User: The target is a HIT domain-containing protein from Cyanobacteriota.

Target sequence: MAFIGGNESVLVSGCLACNVLAGKVKAPGGTIYEDDYWIVEHSLVPVLLSGYLIIKLKRHCENLADLTPQEAIALGPIIRKTCLALSRVMKPAKIHVCSWGEQVQHIHFHVIPRAWDMPVGNLQLLIYLRFKKLANQLSFGKWISAEAAAAVAAKVRHEIEHL

Starting minibinder sequence: MEFLDHFSMETLFEFYTSPAGRRRFARIAARLLLERDGEPVTDEGIERVADEVVALGERVPLSDDY

Folding the sequences together gives this model.
Amino acid sequence: MAFIGGNESVLVSGCLACNVLAGKVKAPGGTIYEDDYWIVEHSLVPVLLSGYLIIKLKRHCENLADLTPQEAIALGPIIRKTCLALSRVMKPAKIHVCSWGEQVQHIHFHVIPRAWDMPVGNLQLLIYLRFKKLANQLSFGKWISAEAAAAVAAKVRHEIEHL
Amino acid sequence: MEFLDHFSMETLFEFYTSPAGRRRFARIAARLLLERDGEPVTDEGIERVADEVVALGERVPLSDDY
């Protein structure tokens, strides 16, 4: 079991989130914000949507029921800061914060900025994003460049730093 | 015209709910691929390319990819 709090945690080499924490995989623009327990980064390449952020636990833990009280207390503030900063940068119609974790079980939250021209329903948005991914794989659309995602990450970092 | 503009949300949803819906999507996508690549849009070509689209779509997961 990984350490609770502080600077020490056990990272799992078969976990994509741990590989990002270890620096083996790099998120566009690097760390946006972190506290003792949580880190905010842009989603990984290939980038489907600018401003699609990930908030992840620094400790490898797979179930929300296993969060420490300290980790749970820190979650609200980091979600709020992230959403406020992202709203200022992207001006979306809505921000969705979702926890799923079936493929990457390491606790993380998707922070999805729904633009004004994107589908409103939750299922409709999910379907839209999945078929946008398929379209890009078929070369009918284009991935967002790592540079563009990094620029958004830098703007969000700036906004958080000046809250 | 963007790729997804050729599909209603109902058509995209049916991709996941029935083999017929998946095939319907794949034929539309196949026609678009043949047209993009300047290839003849024949029934045989559409079915061949639709087979490839179905195979690719089965590899695109619905769950998060982080």

Reply: Every structure and binding outcome here is computed, and none is measured.

User: The first candidate is E2H. The binder's loop residue Glu2 has no lasting contact with the target. What happens?

Reply: Predicted binding is essentially unchanged. His2 finds no steady partner either, so the position probably matters little.

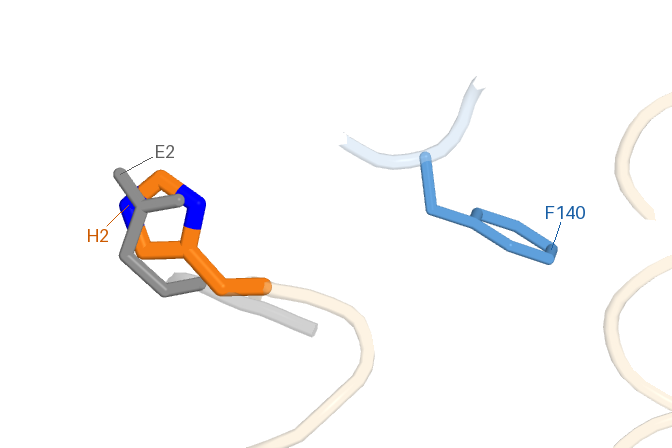
E2H near the target's Phe140, with the old side chain gray, the new one orange and target residues blue. In every panel, a dashed line is a polar contact in that particular model; the text follows the consensus of the predictions, so the two can differ.

User: What about S63E? Ser63, in the binder's tail loop, touches and hydrogen-bonds to the target's Gln103.

Reply: Modelled binding stays level. Glu63 hydrogen-bonds to the backbone of the target's Glu102 and Gln103, and through its own backbone to Arg130. One polar arrangement seems as good as the other.

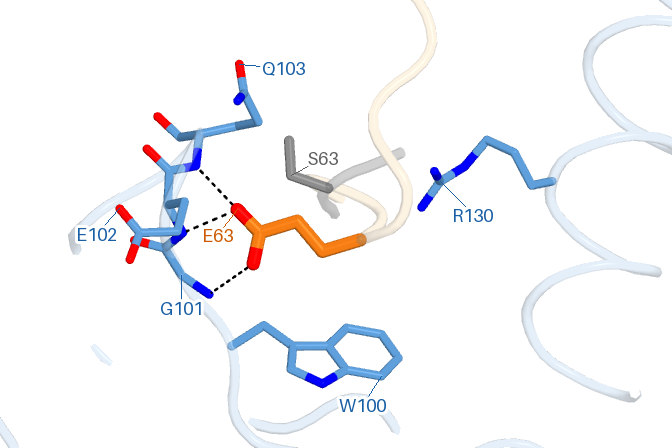
S63E with the target's Glu102, Gln103 and Arg130.

User: And F13N with Y16L, in the binder's first helix? Phe13 rests on the target's Leu123 and Ile127, and Tyr16 on its Phe131.

Reply: Binding is predicted to be weaker, and the candidate cannot be placed reliably. Polar asparagine may suit that greasy surface poorly, but either substitution could be responsible.

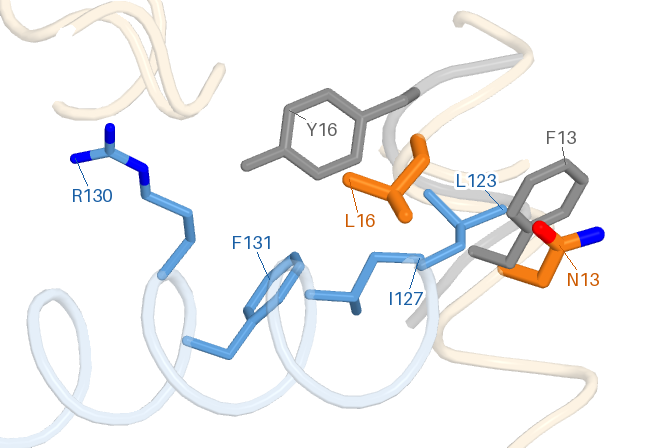
F13N and Y16L, laid onto the earlier design's pose, with the target's Leu123, Ile127 and Phe131.

User: How about F3Q with L33R? The binder's Phe3, in a loop, and Leu33, in the second helix, both meet the target's Phe140. Phe3 also reaches its Ala135.

Reply: The pair weakens predicted binding and leaves the pose uncertain. Losing both hydrophobic side chains may leave the target's Phe140 poorly covered.

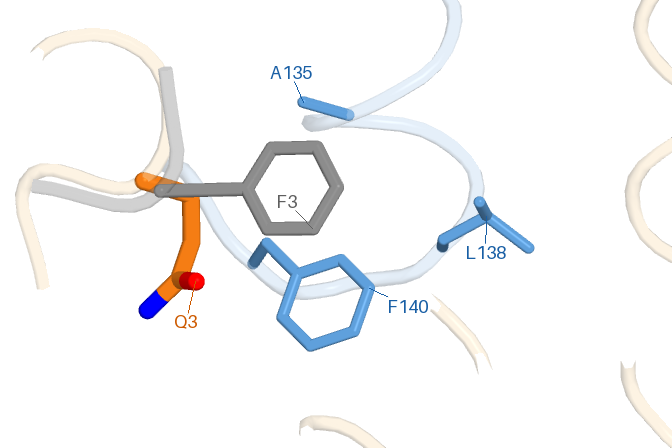
F3Q with the target's Ala135, Leu138 and Phe140.

User: Next, L62M with D65L, in the binder's tail. Leu62's backbone hydrogen-bonds to the target's Arg130, and Asp65 forms a salt bridge with its Lys133.

Reply: Computed binding holds steady. Met62 lies against the target's Arg130 and Leu65 against its Leu129, while nearby hydrogen bonds rearrange. The salt bridge appears replaceable.

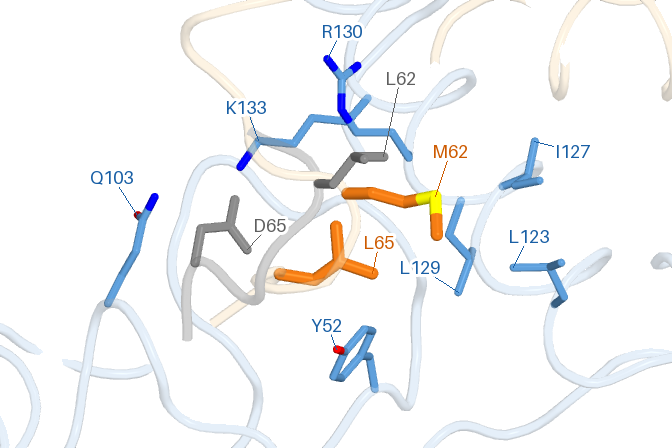
L62M and D65L with the target's Leu129, Arg130 and Lys133.

User: What of L4V with R36H? The binder's Leu4 sits against the target's Tyr128, Phe131 and Lys132. Its second-helix Arg36 touches the target's Phe140 and hydrogen-bonds to the backbone of Leu138 and Ser139.

Reply: Expected binding is weaker, with no trustworthy placement. Histidine may be too short to reach that backbone, though its effect cannot be separated from valine's.

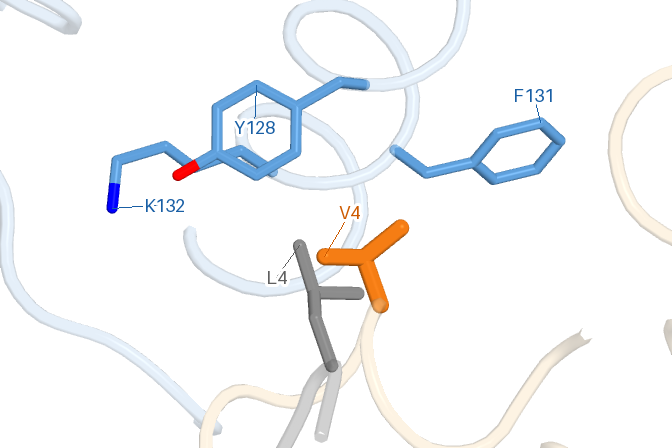
L4V with the target's Tyr128, Phe131 and Lys132.

User: And D65Q with Y66A? The binder's Asp65 pairs with the target's Lys133. Its terminal Tyr66 nestles among target residues including Leu16, Ala17, Leu44, Ile54 and Val104, and hydrogen-bonds to Lys56.

Reply: Predicted binding hardly moves. Ala66 still meets the target's Leu16, Ala17 and Val104, while Gln65 shifts to its Ser43, Leu44 and Tyr52, with hydrogen bonds to Leu44 and His108. That may compensate for the missing ring.

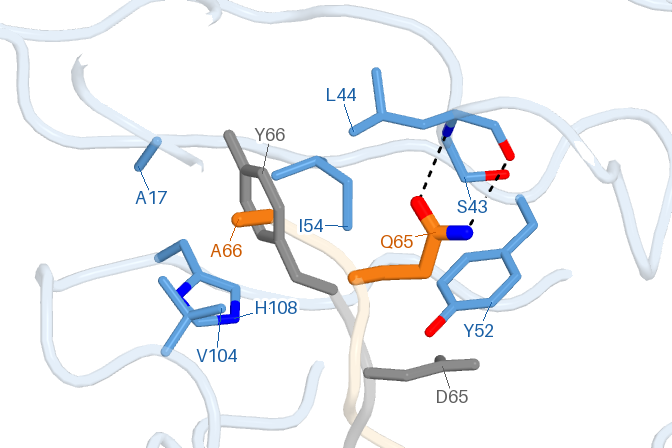
D65Q and Y66A with the target's Ala17, Leu44, Tyr52, Val104 and His108.

User: Consider L4E with Y16M. Both old binder residues touch the target's Phe131, and Leu4 also its Tyr128 and Lys132.

Reply: Modelled binding is about the same. Glu4 retains only the target's Phe131, and Met16 moves to its Ile127 and Arg130. The binder's Phe3 and Phe7 now reach that ring, perhaps filling in. The starting design remains the incumbent.

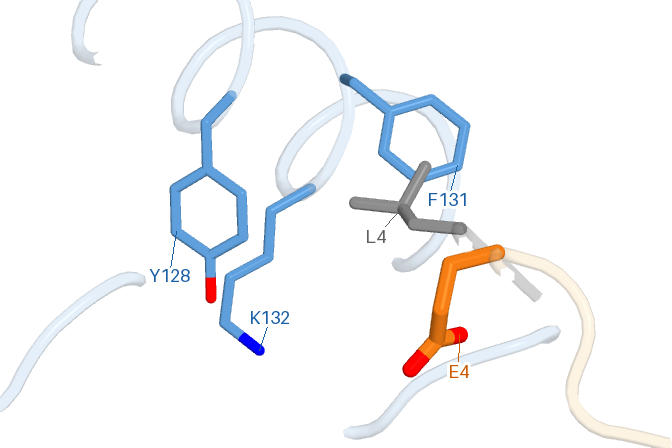
L4E with the target's Tyr128, Phe131 and Lys132.

User: What about F13M with D64W? The binder's Phe13 covers the target's Leu123 and Ile127. Its tail residue Asp64 touches the target's Trp100 and hydrogen-bonds to Gly101, His108 and His110.

Reply: Predicted binding is stronger, and this candidate becomes the incumbent. Met13 keeps the same partners. Trp64 spreads across the target's Trp100, Leu126, Leu129 and Arg130, with a backbone hydrogen bond to His110. Burying a large ring there plausibly helps, although the substitutions arrive together.

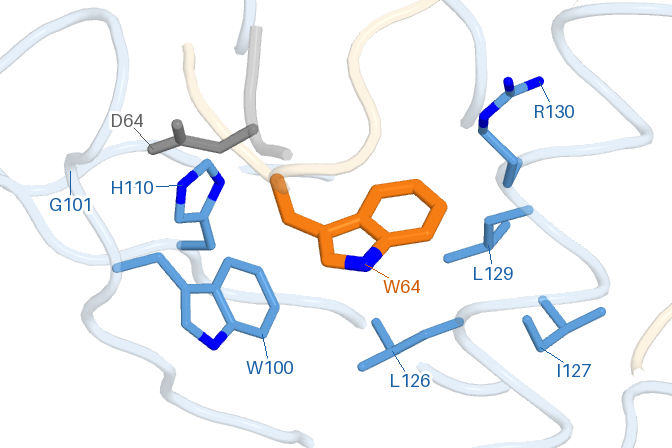
D64W with the target's Trp100, His110, Leu126, Leu129 and Arg130.

User: And P61L? Pro61 ends the binder's third helix, its backbone hydrogen-bonded to the target's Arg130.

Reply: This strengthens predicted binding, so Leu61 joins the incumbent. It lies against the target's Arg130, Phe131 and Leu134, and the binder's Val60 now reaches that leucine too. The longer side chain probably covers hydrophobic surface that proline misses.

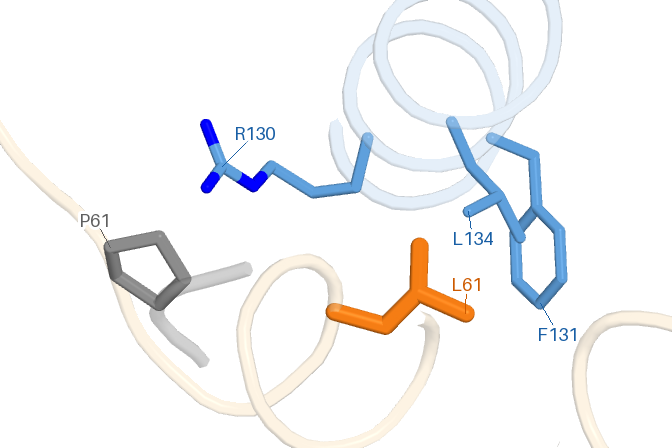
P61L, with the old binder laid onto the new pose, beside the target's Arg130, Phe131 and Leu134.

User: How do L61P and W64D fare together? The binder's Leu61 touches the target's Arg130, Phe131 and Leu134, and Trp64 its Trp100, Leu126 and Arg130.

Reply: Computed binding is far weaker. Pro61 regains its backbone hydrogen bond and Asp64 forms a salt bridge with the target's Lys133, but these apparently cannot replace the hydrophobic contact. Met13 is still present, so it does not sustain the gains alone.

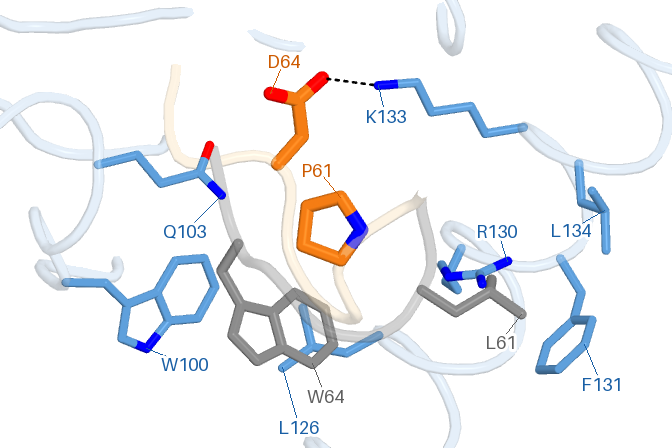
L61P and W64D with the target's Trp100, Leu126, Arg130, Phe131, Lys133 and Leu134.

User: Now Y16F with L33F. In the incumbent, Tyr16 contacts the target's Ile127 and Phe131, and Leu33 its Leu138 and Phe140.

Reply: Weaker binding is predicted. Phe16 loses the target's Ile127, and Phe33 loses its Leu138. Either ring may fit less well, and the pairing hides which.

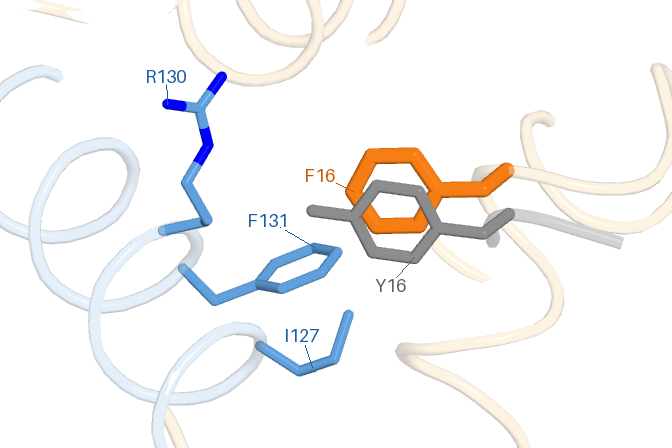
Y16F with the target's Ile127, Arg130 and Phe131.

User: What does F3I do? The binder's Phe3 leans on the target's Ala135 and Phe140.

Reply: Modelled binding weakens. Ile3 keeps both partners, so the contacts do not explain it. A flat ring may simply match the target's Phe140 better than a branched chain.

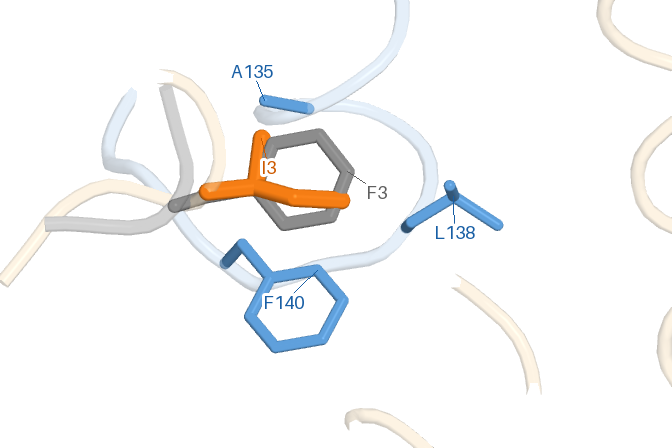
F3I with the target's Ala135, Leu138 and Phe140.

User: And F15Q with Y16V? Both old residues meet the target's Phe131 from the binder's first helix, and Tyr16 also meets its Ile127.

Reply: Predicted binding comes out weaker. Val16 keeps both partners, but Gln15 only grazes the ring, and the binder's Arg36 leaves the target's Phe140. Thinner hydrophobic cover is a possible cause.

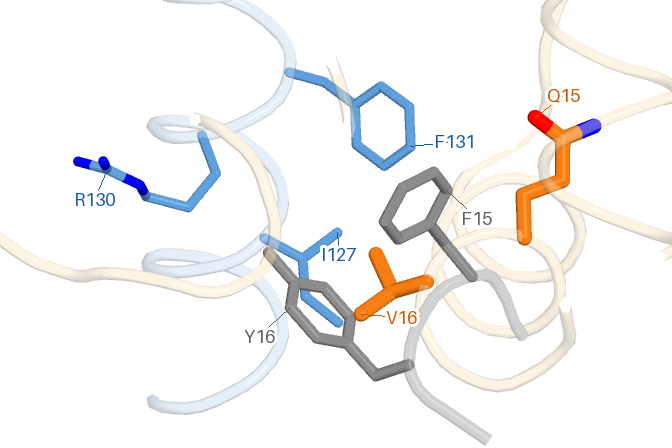
F15Q and Y16V with the target's Ile127, Arg130 and Phe131.

User: What about L12F with F15M, in that same helix? The binder's Leu12 touches the target's Ile127 and Phe131, and Phe15 its Phe131.

Reply: Expected binding is weaker than the incumbent's. Both replacements keep those partners, though the binder's Arg36 again leaves the target's Phe140. The contacts explain little, and shape may matter as well as greasiness.

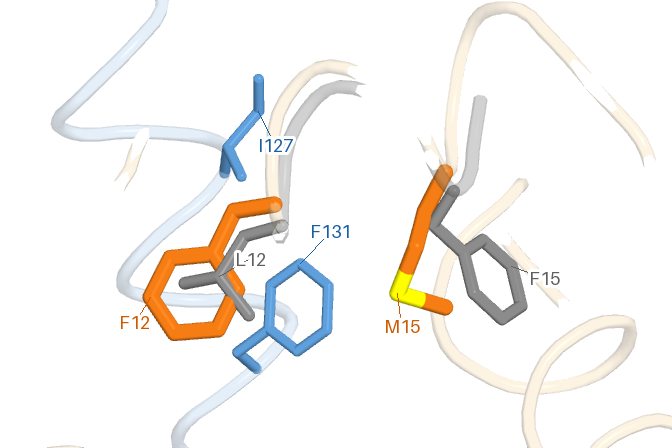
L12F and F15M with the target's Ile127 and Phe131.

User: And L32A with L33Q? Both leucines, in the binder's second helix, touch the target's Phe140, and Leu33 also its Leu138.

Reply: Predicted binding is far stronger, making this the incumbent. Ala32 still meets the target's Phe140, while Gln33 only brushes Leu138 and Phe140. The binder's Leu4 trades the target's Tyr128 for Ala135, which Phe3 gives up. Its Val53 gains the target's Leu138, and its Leu56 gains Gln137. Less crowding may let the helices settle better, but neither substitution is tested alone.

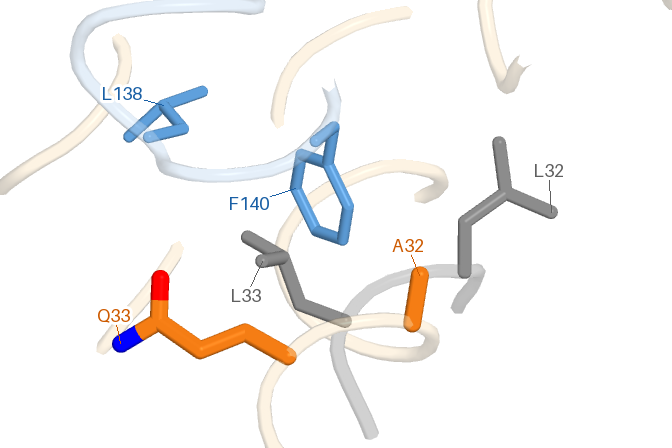
L32A and L33Q with the target's Leu138 and Phe140.

User: Which design is best overall?

Reply: The one carrying F13M, L32A, L33Q, P61L and D64W. Its predicted binding is far stronger than the starting design's, and its interface is modelled with confidence.

Final sequence: MEFLDHFSMETLMEFYTSPAGRRRFARIAARAQLERDGEPVTDEGIERVADEVVALGERVLLSWDY

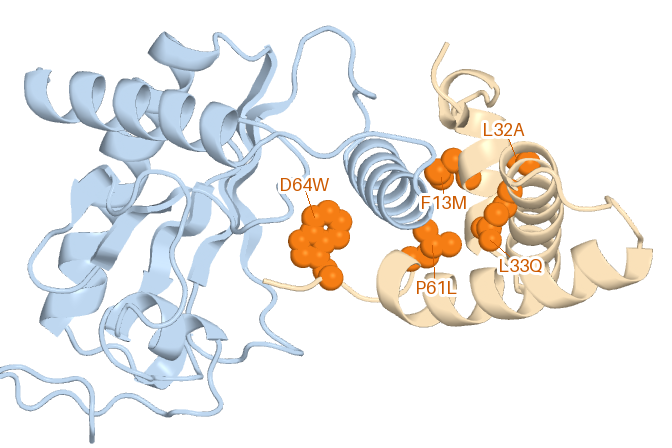
The whole final complex, with the target pale blue, the binder pale orange and side chains that differ from the start as orange spheres.

User: What does this target want from a binder?

Reply: The predictions favor hydrophobic cover along the target's helical stretch from Leu123 to Leu138, centered on Phe131. The binder supplies it with Met9, Leu12, Met13, Phe15, Tyr16, Phe25, Leu56 and especially Leu61. They also favor a large ring at binder position 64, beside the target's Trp100 and Leu126.

Around the target's Phe140, they favor the binder's aromatic Phe3 and the Ala32 and Gln33 pairing, with Arg36 kept to reach the neighboring backbone. Binder positions 2, 62, 63, 65 and 66 tolerate the substitutions tried.

The predictions argue against isoleucine at binder position 3 and against restoring Pro61 and Asp64. On evidence from paired substitutions only, they also discourage polar residues at binder positions 13 and 15, phenylalanine at 12, histidine at 36, and arginine or phenylalanine at 33.